# Nanobody binding to spore protein YabP

The target was spore protein YabP from Clostridia.

Target sequence: MADEKKRSRHTVSMEERERIRMGGVLEVVSFDEEGVMLETECGLMMIKGTALHMGKLDLDAGEIMIEGLFDSITYSDGALSEKHSFLGKLFR

Starting nanobody, numbered sequentially along the chain: QLQLVESGGGLVQAGGSMRLSCAASGSIILSVMGWHRQAPGKQRELVAAIAGSITDYDDSVKGRFTISRDNTKNTVYLQMNSLKVEDTAVYYCARKDFFDLEQTYWGQGTQVTVSS

The predicted pose of the binder on its target:
Amino acid sequence: MADEKKRSRHTVSMEERERIRMGGVLEVVSFDEEGVMLETECGLMMIKGTALHMGKLDLDAGEIMIEGLFDSITYSDGALSEKHSFLGKLFR
Amino acid sequence: QLQLVESGGGLVQAGGSMRLSCAASGSIILSVMGWHRQAPGKQRELVAAIAGSITDYDDSVKGRFTISRDNTKNTVYLQMNSLKVEDTAVYYCARKDFFDLEQTYWGQGTQVTVSS
Repeated sequence: MADEKKRSRHTVSMEERERIRMGGVLEVVSFDEEGVMLETECGLMMIKGTALHMGKLDLDAGEIMIEGLFDSITYSDGALSEKHSFLGKLFR
Repeated sequence: QLQLVESGGGLVQAGGSMRLSCAASGSIILSVMGWHRQAPGKQRELVAAIAGSITDYDDSVKGRFTISRDNTKNTVYLQMNSLKVEDTAVYYCARKDFFDLEQTYWGQGTQVTVSS
């Protein structure tokens, strides 16, 4: 089976600054009512806001929906290779 | 304002074990936490880092050291097993907040001395 062809395109859609729907999400690294860190097909993604909560989560499909009041979305170039962790790059 | 206080260092025989602790004055849930070390005459180097569910280790400590955290105590640990003389260094706790990754907060460091 050629599972490499099933990678999701990374997408972000925001509605009313209150809902974000995303595709191409690989992992929820950390989640709190004030912030989210996600590993995505396009790098590490950080979302800041208030009253954040997960409205829908399907990591097998790479899809999530978050609700709340969003302040910012920031990407950080992380390692996309297993040999180069983004954590080490953050401290360098 | 964040304070980081390391503890648990000291003198240990080669082959022994030691656990370091780093207590933070605030929540570490949205932080990248790390342990660095600096031997005399050398540059400070990353030993291990943790954010949420993911960890990273320097190759020289893989299989011997384990980084972990307790979010309810805002504390990060470094379990060091099978210690070698070359692990002798001052160990520093480091913190980066998710929303200010350019700033690093450092502890004052704790000495680890491994004797043969």

Every structure and binding outcome described here was predicted by computer, not measured.

## CDR2 near the target's Val29 and Leu87

The first mutant changed the nanobody's serine 53 to threonine and aspartate 56 to tyrosine. Ser53 had shared a backbone hydrogen bond with target Val29, while Asp56 had touched Leu87 and hydrogen-bonded to the Gly88 backbone. Computed binding went up, and this mutant became the incumbent, the design on which further substitutions were made. Thr53 kept the backbone bond and added a hydrogen bond to target Glu27, and Tyr56 lay against Leu87 and Gly88. Either the polar contact or the ring's nonpolar surface could have helped.

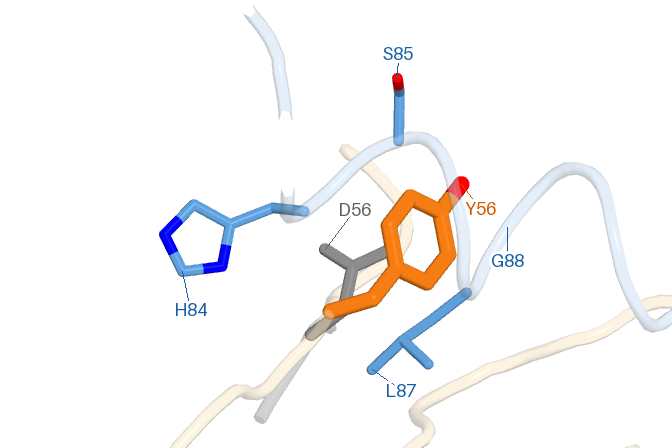
Aspartate 56 to tyrosine, with the old side chain gray, the new one orange, and target His84, Leu87 and Gly88 blue. In every panel, a dashed line is a polar contact in that particular model; the description keeps to bonds found in a majority of the models.

The next mutant combined serine 31 to alanine with alanine 51 to leucine. Ser31 had no stable partner, and Ala51 only grazed target Val29 and Leu87. Predicted binding was much weaker. Ala31 also lacked a steady contact. Leu51 reached target Met37 and Leu87, but the binder's Leu30 lost target Asp32 and Glu34.

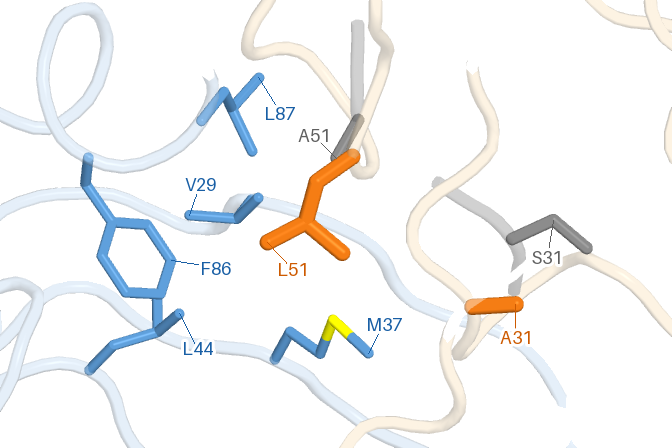
Alanine 51 to leucine and serine 31 to alanine, with target Val29, Met37 and Leu87.

Alanine 51 to leucine was then made alone, at the same spot beside target Val29 and Leu87. Computed binding again fell far below the incumbent's, so the loss did not require Ala31. The same contacts formed at Leu51 and the same ones were lost at Leu30, suggesting that in this background the larger side chain shifted how the nanobody sat.

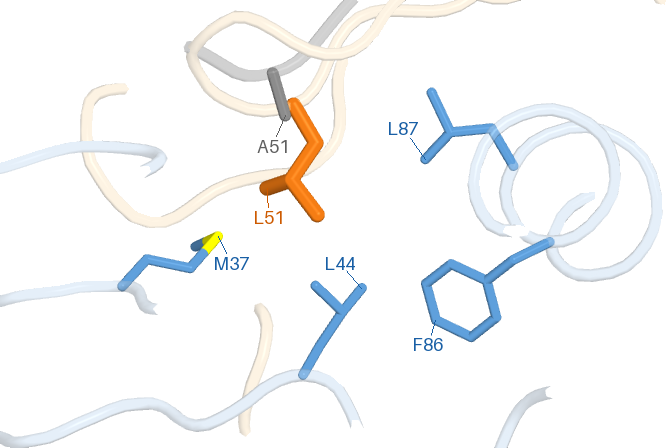
Alanine 51 to leucine, with target Met37, Phe86 and Leu87.

## CDR1 and CDR3 along the target's strands

Leucine 30 to arginine replaced a CDR1 residue that touched target Asp32, Glu34 and Gly35. Predicted binding was essentially unchanged, and the incumbent stayed. Arg30 formed salt bridges with both acidic residues, but its neighbor Ile29 lost its hold on target Ser30 and Asp32, which may have cancelled the benefit.

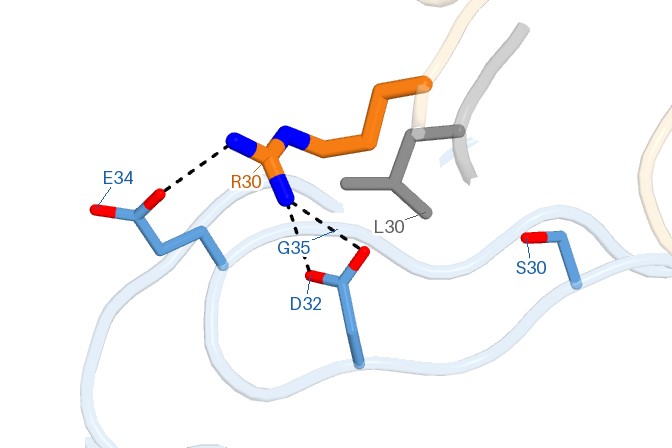
Leucine 30 to arginine, with target Asp32 and Glu34.

In CDR3, phenylalanine 98 to isoleucine removed a ring that rested on target Ser30 and Met37. The substitution was predicted to boost binding and was carried forward. Ile98 contacted target Met37 and Met46, and the binder's Lys96 regained an earlier hydrogen bond to the Leu90 backbone, although Thr53 lost its hydrogen bonds. A branched aliphatic side chain may have fitted the flexible methionines better.

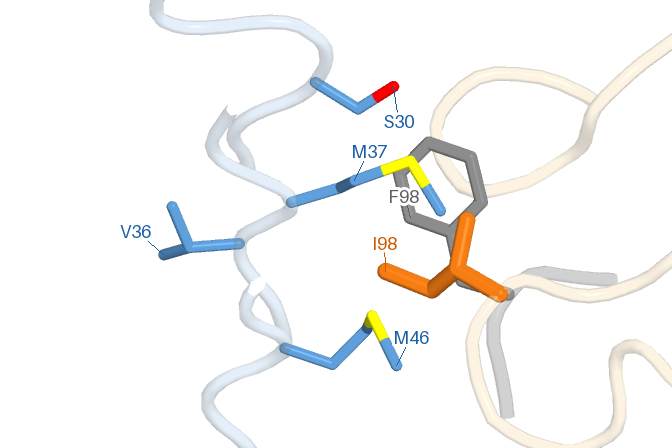
Phenylalanine 98 to isoleucine, with target Ser30, Met37 and Met46.

Leucine 30 to phenylalanine enlarged a residue that now touched target Asp32 and Gly35. Computed binding went down sharply. The ring kept those partners and added Ser30, Phe31 and Val36, but the binder's Lys96 lost its hydrogen bond and Ile54 left target Phe86. Broader local contact apparently came at a cost to the fit elsewhere.

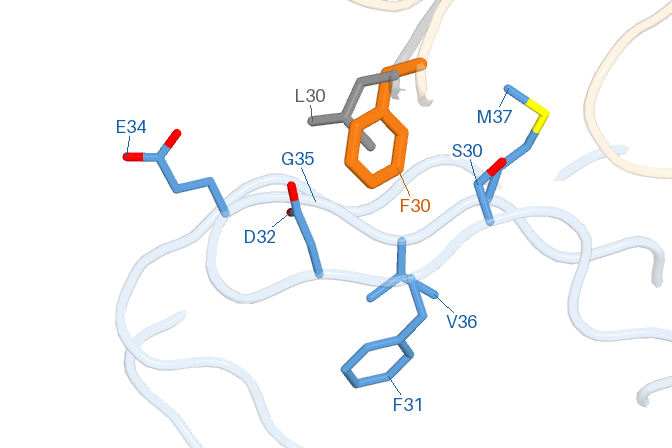
Leucine 30 to phenylalanine, with target Ser30, Phe31, Asp32 and Val36.

Another mutant changed alanine 51 to isoleucine, phenylalanine 99 to tyrosine and threonine 104 to leucine. Ala51 had brushed target Val29 and Leu87, Phe99 had nestled against Gly35, Met46, Ile47 and Lys48, and Thr104 had skimmed Phe91. Predicted binding was far weaker. The complex could not be modelled reliably, so contacts offered no explanation and no single substitution could be blamed.

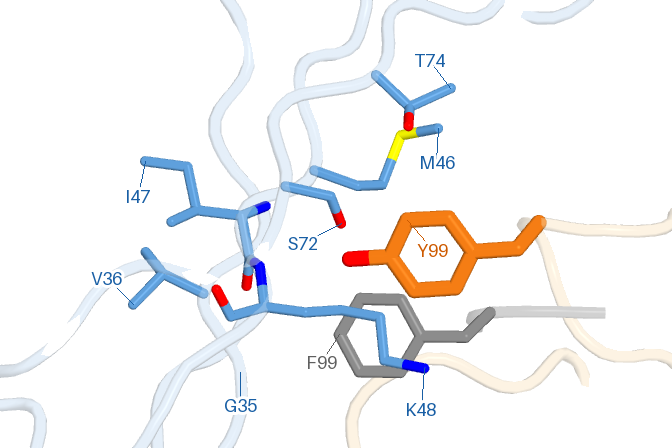
Phenylalanine 99 to tyrosine, with target Gly35, Met46, Ile47 and Lys48.

## CDR2 at the strand carrying Glu27 and Val29

Isoleucine 50 to tryptophan, alanine 51 to leucine and threonine 55 to isoleucine came together. All three old residues had marginal contact with target Leu87, and Ala51 also with Val29. Computed binding went up, making this the incumbent. Leu51 now lay against target Val29 and Met37, the binder's Thr53 bonded to Glu27 again, and Trp50 and Ile55 remained peripheral. Since Leu51 had been unfavorable earlier, its new neighbors or the intervening Ile98 may have let it settle differently on this hydrophobic patch.

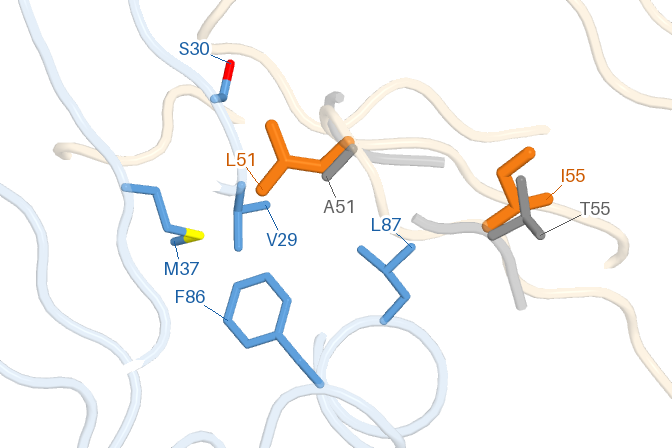
Alanine 51 to leucine and threonine 55 to isoleucine, with target Val29, Met37 and Leu87.

Threonine 53 to tyrosine altered a residue that touched target Glu27 and Val29, hydrogen-bonding to the former and pairing backbones with the latter. It was predicted to diminish binding greatly. Tyr53 still touched both and bonded to target Glu39, but the original hydrogen bonds were gone. The bulky ring probably kept the backbone from pairing with the strand.

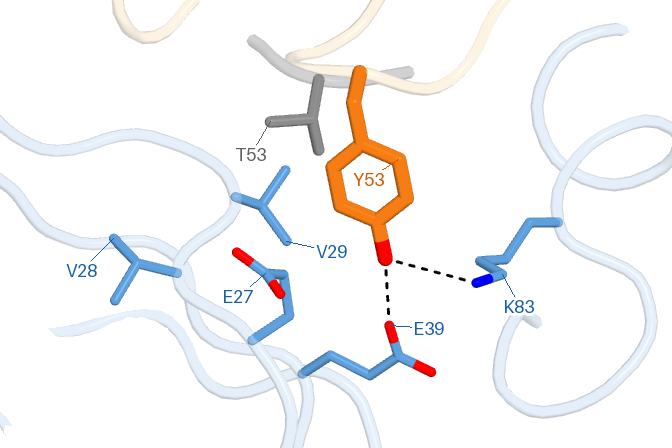
Threonine 53 to tyrosine, with target Glu27, Val29 and Glu39.

Threonine 53 to serine and isoleucine 98 to phenylalanine restored two starting residues, where the incumbent met target Glu27 and Val29, and Met37 and Met46, respectively. Predicted binding was much weaker. Ser53 kept the hydrogen bonds but lost threonine's close packing, while Phe98 still touched both methionines. The missing methyl group, the ring's shape or both could have been responsible.

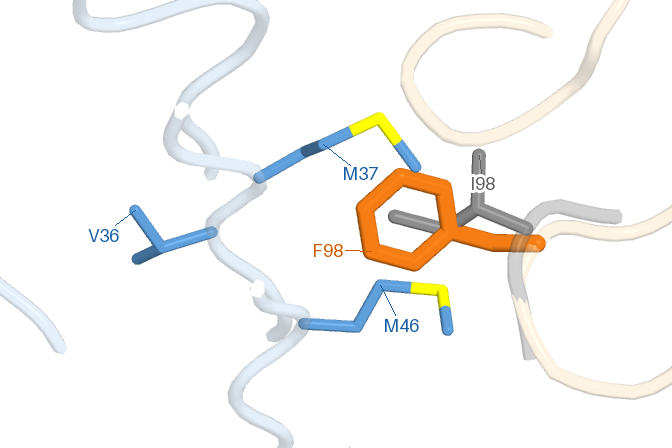
Isoleucine 98 to phenylalanine, with target Met37 and Met46.

## Around the target's Asp32 and Glu27

The next mutant changed isoleucine 29 to aspartate, tyrosine 56 to histidine and lysine 96 to arginine. Ile29 had touched target Asp32 and made a backbone hydrogen bond to Ser30, Tyr56 had covered Leu87 and Gly88, and Lys96 had lain along Leu90 and Phe91. Computed binding dropped steeply. The new residues kept these partners, and Arg96 bonded to the Leu90 backbone, but Asp29 put a negative charge beside target Asp32. Repulsion was a plausible cause, though it was not isolated.

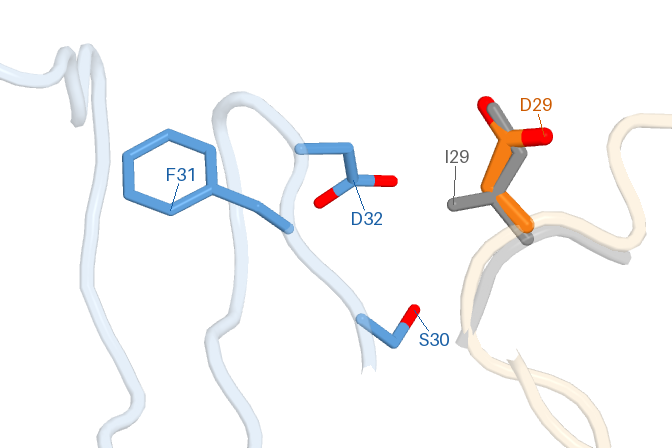
Isoleucine 29 to aspartate, with target Ser30 and Asp32.

Threonine 53 to lysine put a positive charge where threonine had fitted against target Glu27 and Val29. Predicted binding was far weaker, even though Lys53 made a salt bridge with Glu27 and kept the backbone bond to Val29. Charge pairing by a long, flexible side chain seemingly could not replace threonine's compact fit.

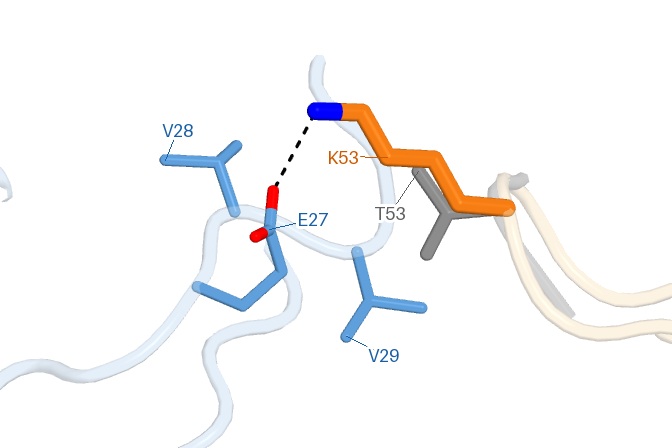
Threonine 53 to lysine, with target Glu27 and Val29.

## CDR3 around the target's Met46

Phenylalanine 99 to serine removed the ring lying against target Gly35, Met46, Ile47 and Lys48. Computed binding went down a long way, and no dependable model of the complex emerged. The new contacts were therefore unknown, but a small polar residue presumably could not cover this largely nonpolar surface.

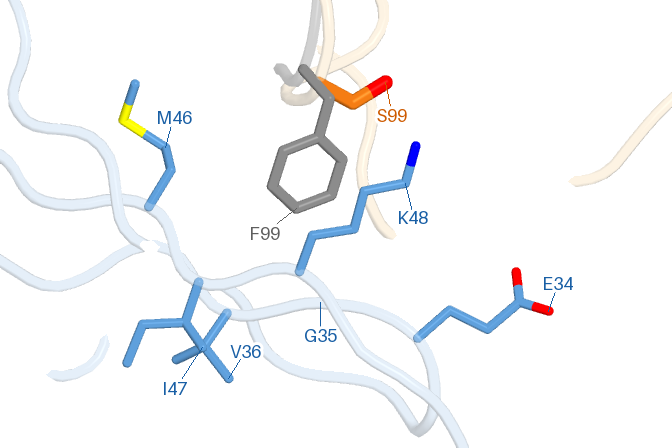
Phenylalanine 99 to serine, overlaid on the incumbent's pose, with target Gly35, Met46, Ile47 and Lys48.

Tyrosine 56 to leucine was paired with leucine 101 to tryptophan. Tyr56 had contacted target Leu87 and Gly88, and Leu101 had contacted Phe86 and Leu90. The pair was predicted to diminish binding severely. Leu56 traded Gly88 for His84, Trp101 additionally reached Met37 and Met46, and the binder's framework Leu46 lost target Phe91. Either losing the ring at 56 or crowding at 101 might have disturbed the fit.

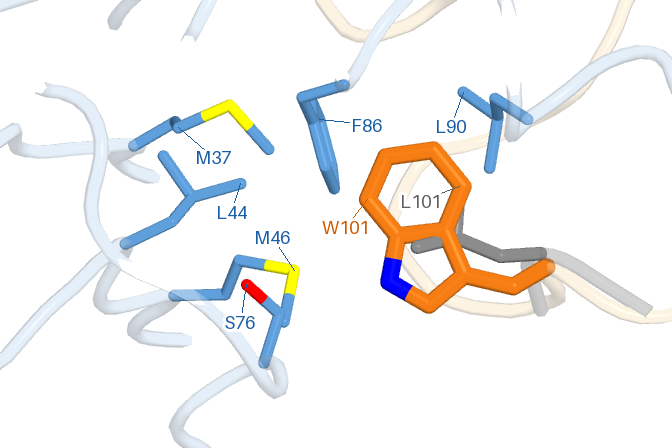
Leucine 101 to tryptophan, with target Met37, Met46, Phe86 and Leu90.

## CDR2 beside the target's helix

Alanine 49 to leucine and leucine 51 to phenylalanine enlarged one residue touching target Leu87 and another touching Val29 and Met37. Predicted binding was much weaker. Both kept their partners and Phe51 added Ser30, but the binder's Tyr56 lost Leu87 and its Leu46 lost Phe91. The added bulk may have nudged the target's helix away.

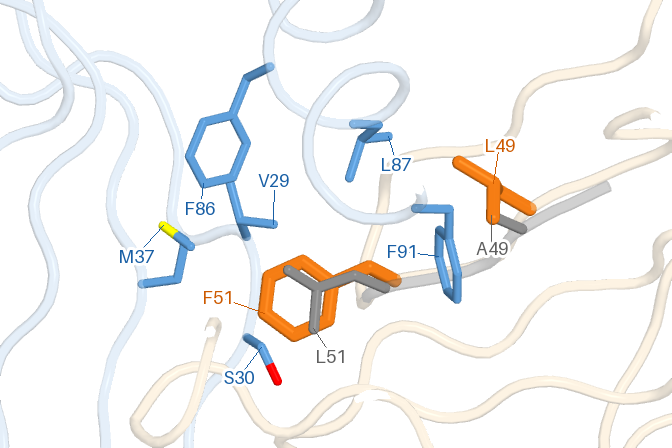
Alanine 49 to leucine and leucine 51 to phenylalanine, with target Val29, Met37 and Leu87.

Isoleucine 55 to methionine came with tyrosine 56 to isoleucine. Ile55 had only grazed target Leu87, whereas Tyr56 had rested on Leu87 and Gly88. Computed binding went down, and the incumbent stayed. Met55 remained peripheral, while Ile56 touched His84 and Leu87 but not Gly88. This echoed Leu56 and suggested that a flat ring suited the surface over the glycine.

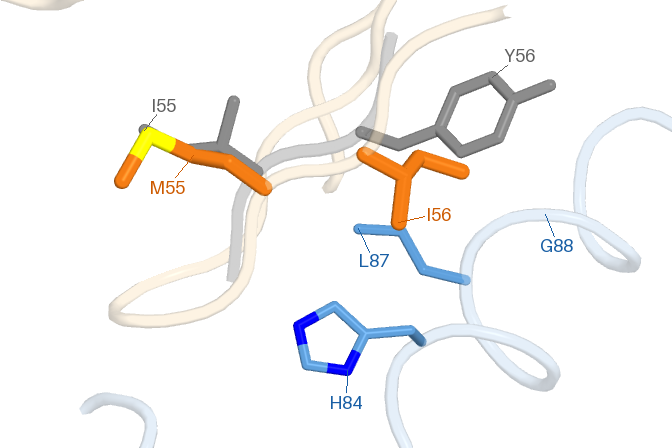
Isoleucine 55 to methionine and tyrosine 56 to isoleucine, with target His84, Leu87 and Gly88.

## The whole interface

The best design carried Trp50, Leu51, Thr53, Ile55, Tyr56 and Ile98, and its predicted binding was far stronger than the starting nanobody's.

Final sequence: QLQLVESGGGLVQAGGSMRLSCAASGSIILSVMGWHRQAPGKQRELVAAWLGTIIYYDDSVKGRFTISRDNTKNTVYLQMNSLKVEDTAVYYCARKDIFDLEQTYWGQGTQVTVSS

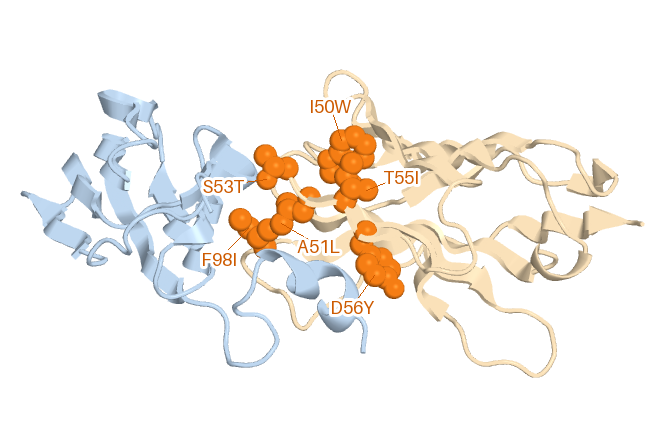
The final complex, with the target pale blue, the nanobody pale orange and the substituted side chains as orange spheres.

The predictions favored a mostly hydrophobic, closely sized interface. On the target's strands, this meant binder Phe99 against Gly35 and Met46 through Lys48, Ile98 against Met37 and Met46, and Thr53 combining hydrogen bonds with tight packing at Glu27 and Val29. Binder Leu51 covered Val29 and Met37, but was favored only alongside other substitutions. At the target's helical end, the favored designs placed Tyr56 over Leu87 and Gly88 and Leu101 against Phe86 and Leu90, while binder Val32, His36, Leu46, Ala94, Lys96 and Thr104 surrounded Phe91.

The predictions disfavored serine at binder position 99, phenylalanine at 30, and tyrosine or lysine at 53. Less certainly, since they came in combinations, they also argued against aspartate at 29, aliphatic residues at 56 and further bulk at 49, 51 or 101. New salt bridges brought no computed gain, and broader contact at one residue often coincided with losses elsewhere.